# Design review: a minibinder for a DUF5018 domain-containing protein

The target is a DUF5018 domain-containing protein from Sphingobacteriaceae.

Target sequence: MKKIILLLLVCATLTYSCNKDAEIYPATNSSLAKISSFRLVTETGQNAAANVTIDAEKGTITVKANTGISLGRLFPSATVSEGAIVEPALGTYTDFSKPVVYTVIAGNRQDKKTWTVKVN

Starting binder sequence: SAESRAEYFRRFLRQNFGRQFARLEEMSDEEFREFKANIRMFLRQNGLEFPADEDVDREEFRKEYEAFMEELRRREQ

Structure prediction before any mutation:
């Protein structure tokens, strides 16, 4: 057995191990693209939402903001279907003074659902 | 289908912070400071403490985040 073949196999396994993004976001067979919880916090870490209503049929999330909250820089986070990803990315400050649209891409990377967030 | 608590947090962290974590080098210093604070705030609200100090740089933060995620993965099984 040639030593070169053994070395190439070892190199291949090391290269595969360095691709951590593929391991974190693997595709699945799931077609689900739901948002099951949604949260907004302010720059000071305060919960911005007095109420959150999620309408899965319409793909809408209606947030009633607490009195006096500025909507121009709120931090969104969500629980979505297993294996799914969200575009644009969550976990960054976002302007919610106008409706914001998120696309949830199912684990199968083929099925997608748009979700509109309106804060009032 | 019951999801373990560790399973839930790993999924939540990947789905909410994973794409931004991959872009740490592209963040401004302001964005990076806010990102660290937001992860820590989320974990504390869920009874978890992120071990890294607030003043760590991107290299140390990446190391600590990856170690934290691996610990959560180990506890799934």
């Amino acid at each position: 057995m040639k030593k070169i073949i053994l070395l190439l196999l070892v190199c291949a396994t090391l290269t595969y191990s360095c691709n951590k993004d593929a391991e974190i976001y693997p595709a699945t067979n799931s077609s689900l693209a739901k948002i099951s919880s949604f949260r907004l916090v302010t720059e000071t870490g305060q919960n911005a939402a007095a109420n959150v209503t999620i309408d899965a049929e319409k793909g809408t999330i209606t947030v009633k903001a607490n009195t006096g909250i500025s909507l121009g820089r709120l931090f969104p986070s969500a629980t979505v279907s297993e294996g799914a990803i969200v575009e644009p990315a969550l976990g960054t400050y976002t302007d919610f003074s106008k409706p914001v649209v998120y696309t949830v891409i199912a684990g199968n990377r083929q099925d997608k659902k748009t979700w509109t967030v309106k804060v009032n | 289908s019951a999801e373990s608590r560790a399973e839930y947090f790993r999924r939540f962290l990947r789905q909410n912070f994973g794409r931004q974590f991959a872009r740490l080098e592209e963040m401004s210093d302001e964005e990076f400071r806010e990102f660290k604070a937001n992860i820590r705030m989320f974990l504390r609200q869920n009874g978890l403490e992120f071990p890294a100090d607030e003043d760590v740089d991107r290299e140390e933060f990446r190391k600590e985040y990856e170690a934290f995620m691996e610990e959560l993965r180990r506890r799934e099984q």

All structures and outcomes here come from computation, not from experiment.

## 1. F12H/E34I

Binder F12 rests against target S77 and A78, and binder E34 forms a salt bridge with target R73. Predicted engagement of the target wanes, and the parent sequence stays. The mutant has no reliable pose; a more polar ring or the missing charge pair could be responsible.

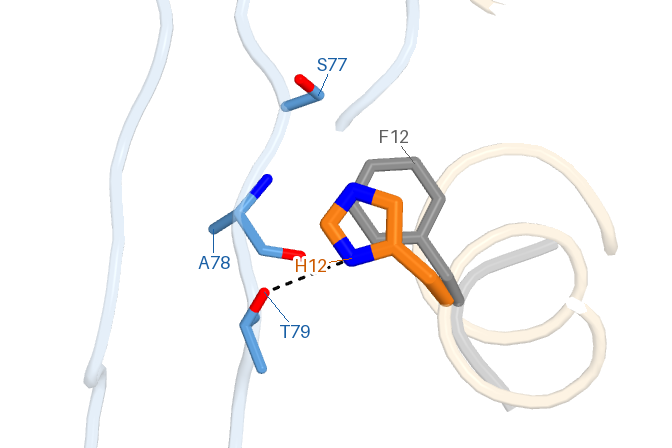
F12H near target S77, A78 and T79, with the old side chain gray, the new one orange and target residues blue. In every panel, a dashed line is a polar contact in that particular model; the text counts only contacts that most of the models share.

## 2. F17L/N38Q

Binder F17 and N38 both touch target F75, and F17 also meets target G91. In the model, these replacements render the binder far less sticky and are dropped. Its placement is uncertain, but losing a ring or lengthening an amide may spoil the fit around target F75.

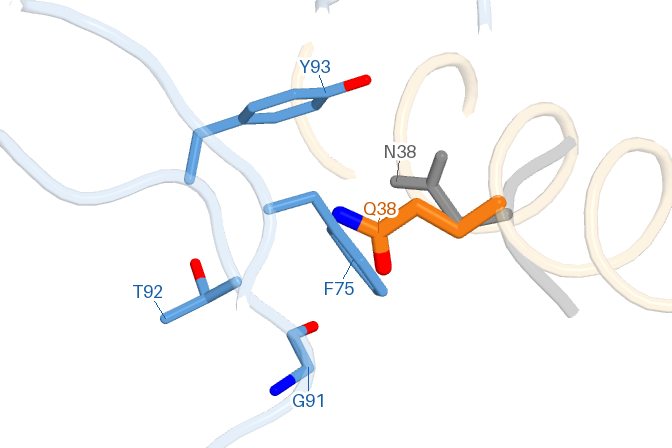
N38Q overlaid on the parent pose, with target F75, G91, T92 and Y93.

## 3. Y8F/A22S

Binder Y8 lies against target T79 and hydrogen-bonds to it, while binder A22 has no lasting contact. Relative to the parent sequence, the pair seems to leave predicted complex formation about the same, and it is not kept. F8 loses hold of the target, S22 hydrogen-bonds to target D21, and binder N38 reaches target Y93. Either the tyrosine's contacts matter little or the gains offset them.

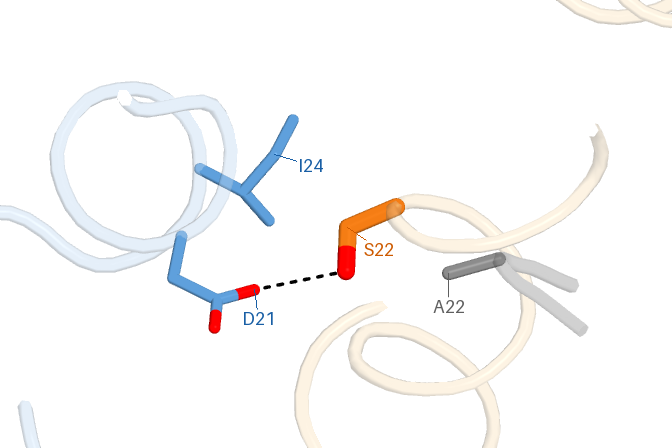
A22S beside target D21 and I24.

## 4. Y8V/Q20V

Binder Y8 contacts target T79, and binder Q20 grazes target L90, G91 and T92. The mutant is predicted to bind far less readily and is set aside. No dependable pose explains this, though two valines, which suit helices poorly, could weaken the binder's first helix.

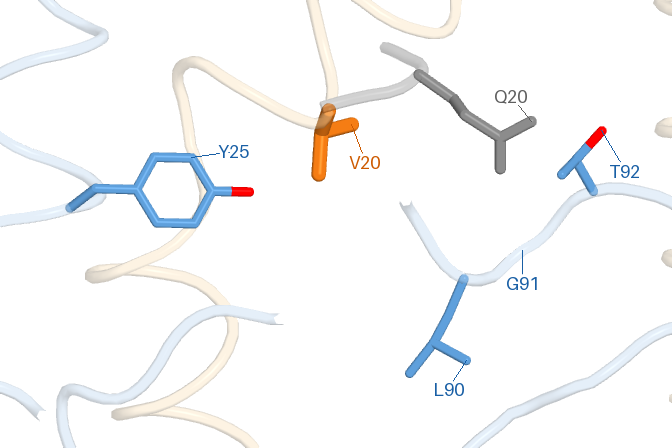
Q20V overlaid on the parent pose, with target Y25, L90, G91 and T92.

## 5. R14G/Q15R/F17Y/E66A

Binder R14 contacts target Y25, while binder Q15 touches target V80 and hydrogen-bonds to the backbone of S81 and A84. Binder F17 meets target F75 and G91; binder E66 has no steady partner. Computed engagement weakens, so the parent sequence stands. With no trustworthy pose, the cause is open: glycine may loosen the helix, or arginine may fail to reproduce glutamine's bonds.

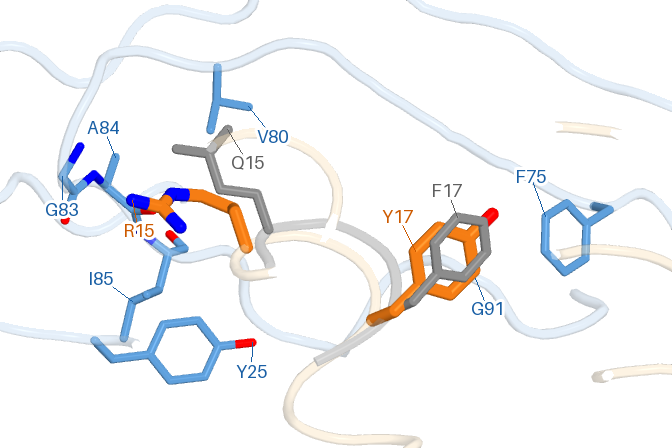
Q15R and F17Y overlaid on the parent pose, with target F75, V80, A84 and G91.

## 6. Y8W/N16A/R19I/E34D

Binder Y8 contacts target T79, and binder N16 touches target S77, L90 and the A78 backbone. Binder R19 and E34 form salt bridges with target E87 and R73, respectively, and the R19 backbone bonds to target Y25. The replacements make the modelled binder much less sticky, and none is kept. The pose is unresolved; altering so many polar contacts together plausibly accounts for the loss.

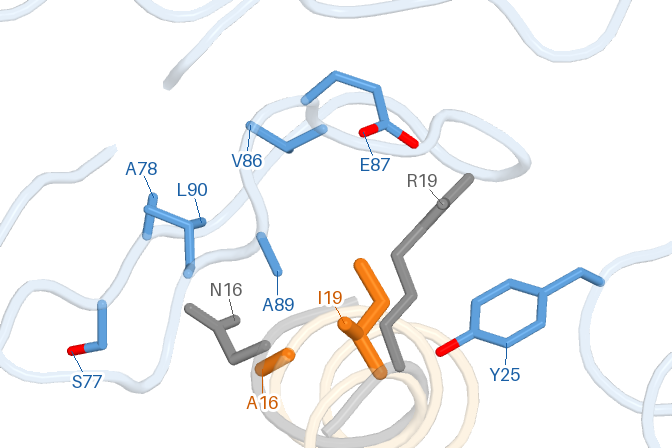
R19I and N16A overlaid on the parent pose, with target Y25, S77, A78, E87 and L90.

## 7. F17Y/M41Q

Binder F17 sits against target F75 and G91, and binder M41 against target V41 and G45. Relative to the parent sequence, the pair is predicted to favor complex formation strongly, and this mutant becomes the parent sequence.

Y17 stays against target G91 and adds a hydrogen bond to its backbone. Q41 lies on target F75 and Y93, hydrogen-bonding to the latter. Binder F12 trades target A78 for L90 and G91, binder Y8 switches its bond from target T79 to the A78 backbone, and binder R14 loses its backbone bond to target Y25. Combining packing with hydrogen bonds probably suits this partly polar patch, although neither replacement can take the credit alone.

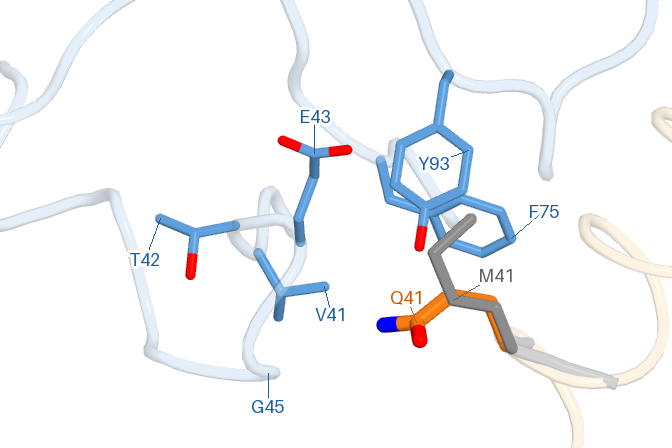
M41Q with target V41, G45, F75 and Y93, the old binder overlaid on the new pose.

## 8. R11K/F12Y

Binder R11 leans on target E82, and binder F12 on target S77, L90 and G91. The mutant is expected to bind much less readily and is discarded. K11 forms a salt bridge with target E82, Y12 bonds to the target A78 backbone, and binder N38 bonds to target T92. However, the ring leaves target L90 and G91, and binder Y8 and Q15 each lose a bond to the target backbone. Those losses apparently outweigh the new polar contacts.

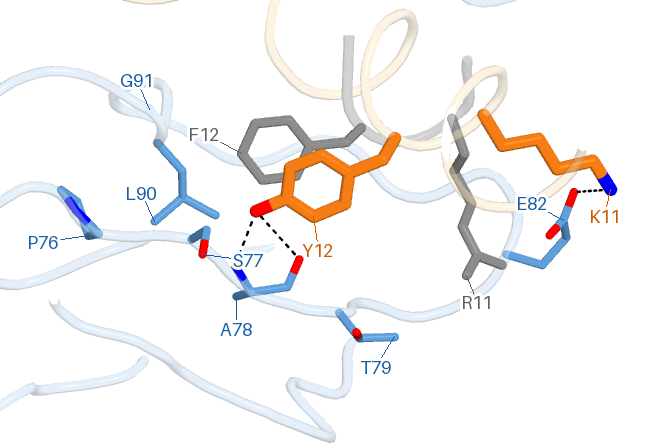
F12Y and R11K with target S77, A78, E82, L90 and G91.

## 9. E7Q/R19A

Binder E7 sits near the like-charged target E82, while binder R19 touches target I85 and pairs with E87. Predicted engagement falls sharply, and the parent sequence remains. Q7 has no stable contact, A19 only brushes target Y25 and A89, and the pose shifts, taking binder F12 off target L90 and G91. Losing the salt bridge likely costs more than relieving the repulsion returns.

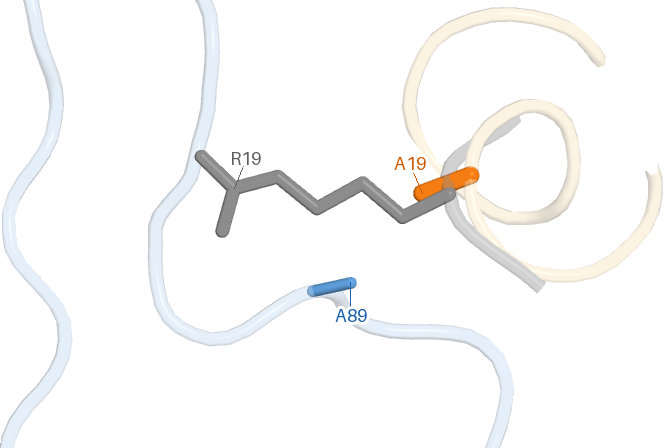
R19A near target A89, the old binder overlaid on the new pose.

## 10. N16K/Q20M

Binder N16 nestles against target A89 and L90 and bonds to the L90 backbone; binder Q20 just reaches target A89. The pair leaves the binder far less sticky in the prediction and is not retained. No credible pose emerges, but a long, charged lysine may fit poorly where a short amide meets the target backbone.

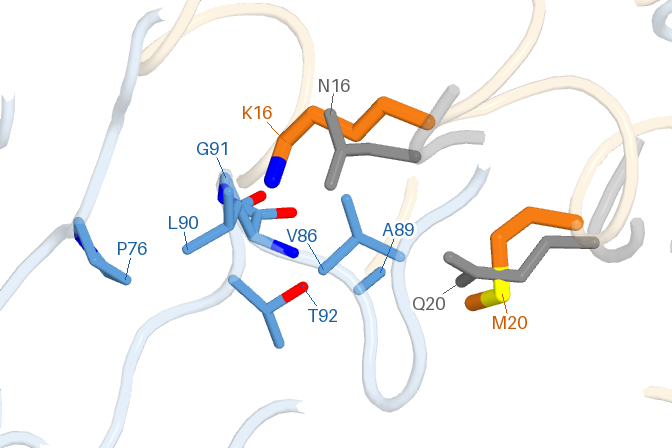
N16K and Q20M overlaid on the parent pose, with target A89, L90 and G91.

## 11. R11P/R14E/Q15W/F42H

Binder R11 touches target E82, binder R14 target Y25, and binder F42 target F75 and S77. Binder Q15 hydrogen-bonds to the target backbone at V80, S81, A84 and V86. Against the parent sequence, the set seems to disfavor modelled complex formation heavily and is rejected. The new contacts cannot be assigned. Proline within a helix and a bulky ring in place of the Q15 amide are both plausible causes.

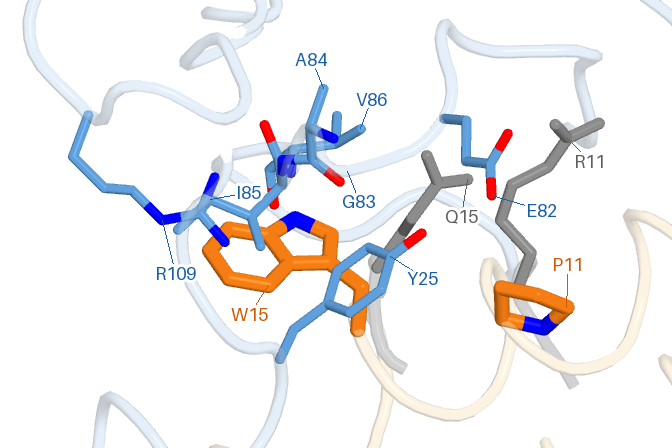
Q15W and R11P overlaid on the parent pose, with target Y25, E82, A84 and V86.

## 12. N38D/Q41E

Binder N38 touches target F75, G91 and T92 and bonds to the Y93 backbone; binder Q41 contacts target F75 and Y93. The mutant is computed to bind far less readily, leaving the parent sequence in place. Its pose is unreliable. Since both replacements preserve shape, the added negative charge or the lost hydrogen-bond donors are the likely problem.

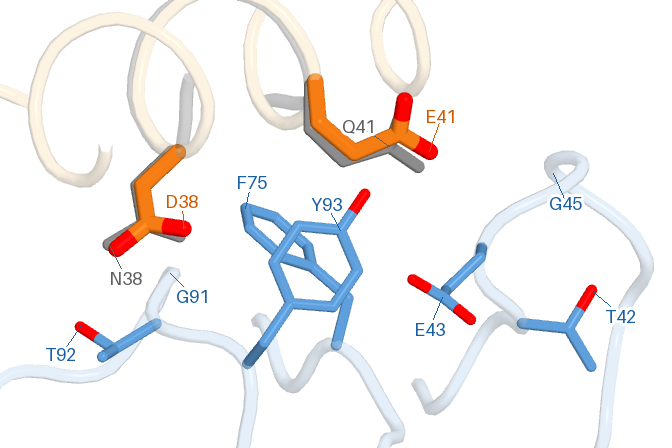
Q41E and N38D overlaid on the parent pose, with target E43, F75, T92 and Y93.

## 13. F12D/F42D

Binder F12 covers target S77, L90 and G91, and binder F42 covers target F75 and S77. Modelled engagement drops steeply, and the mutant is dropped. The binder docks differently, with D12 bonding to target T79 and D42 to target S77, plus a salt bridge from D42 to target R39. These polar contacts seem a poor substitute for aromatic packing.

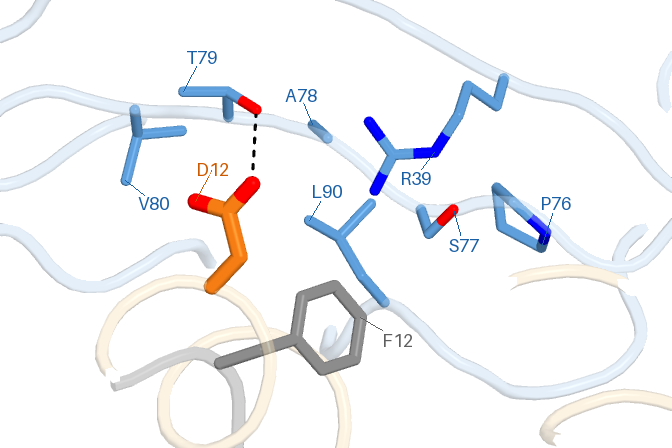
F12D with target R39, S77, T79 and L90.

## 14. E7K/R14A/Q20E/F42I

Binder E7 lies near target E82, and binder R14 rests on target Y25. Binder Q20 skims target A89, and binder F42 meets target F75 and S77. The replacements are predicted to render the binder much less sticky, and the parent sequence holds. No firm pose is available, though lost packing at binder position 14 or 42 could contribute.

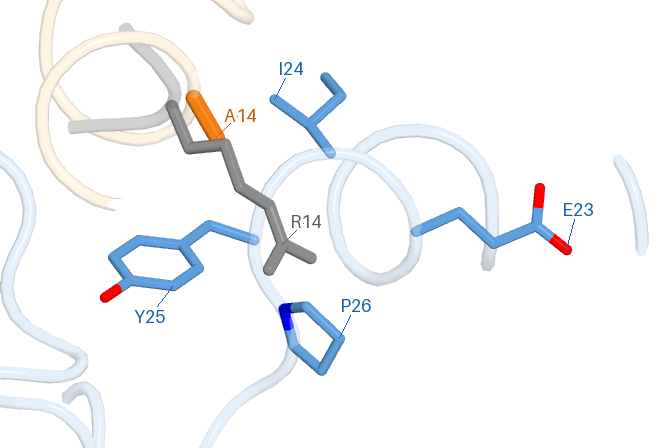
R14A overlaid on the parent pose, with target E23, I24, Y25 and P26.

## 15. F12Q/R14F/N16Y/N38H

Binder F12, N16 and N38 together contact the target loop from A89 to Y93, while binder R14 touches target Y25. Compared with the parent sequence, the set strongly disfavors computed complex formation and is not adopted. The binder cannot be placed with confidence; changing several partners of one loop may disrupt their shared fit.

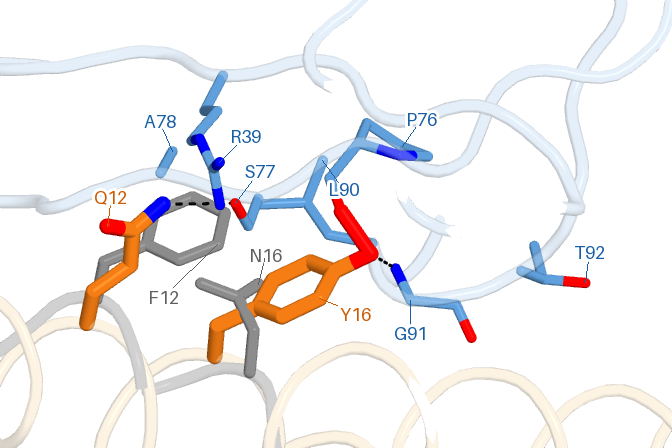
N16Y and F12Q with target S77, A78, L90, G91 and T92.

## 16. S4A/F9I/A37R/D55S

Binder S4, F9 and A37 lie in helices and D55 in a loop, none in steady contact with the target. The mutant is predicted to bind more readily and becomes the parent sequence. The new residues also lack lasting contacts. Binder N38 gains a bond to target T92, while binder Y8 loses its bond to target A78 and binder N16 its packing against target A89. These contacts do not explain the gain, which may come from the binder's own fold.

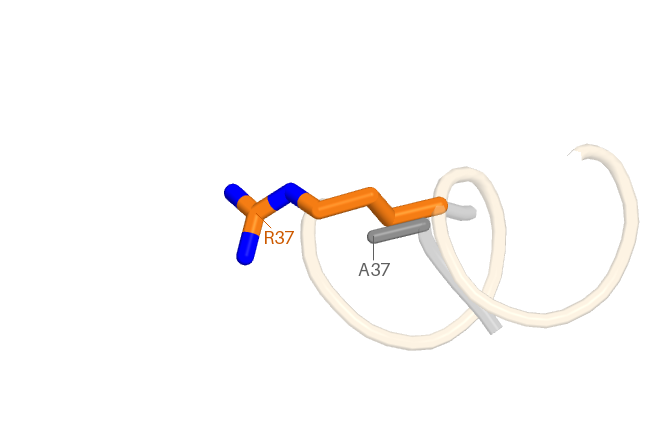
A37R, with no target residue close enough to be drawn.

## The resulting design

The best design is mutant 16, which carries S4A/F9I/F17Y/A37R/M41Q/D55S. It is predicted to bind far better than the start, with a confidently modelled interface.

Final binder sequence: SAEARAEYIRRFLRQNYGRQFARLEEMSDEEFREFKRNIRQFLRQNGLEFPADESVDREEFRKEYEAFMEELRRREQ

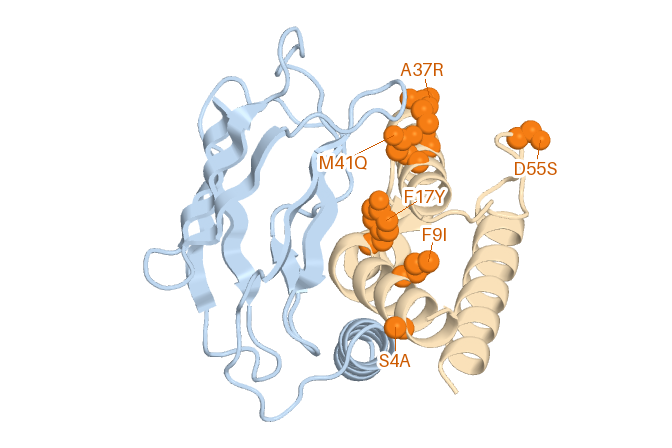
The final complex, with the target pale blue, the binder pale orange and side chains that differ from the start as orange spheres.

## What the target wants

The predictions favor aromatic rings and neutral hydrogen-bonding groups around target F75, S77 and L90 to Y93. On the binder, that means phenylalanine at 12 and 42, asparagine at 16 and 38, and Y17 together with Q41. They also favor keeping binder Q15 against the target backbone from V80 to V86, and binder arginines 11, 14 and 19 facing target E82, Y25 and E87, respectively. The hydroxyl of binder Y8 appears dispensable.

The predictions disfavor acidic pairs at binder 12/42 or 38/41, more polar residues at 12, and glycine, proline or valine at the first-helix positions tried. A new salt bridge does not rescue mutants that give up the F12 packing. Every mutant combines replacements, so these preferences for single positions remain inferences.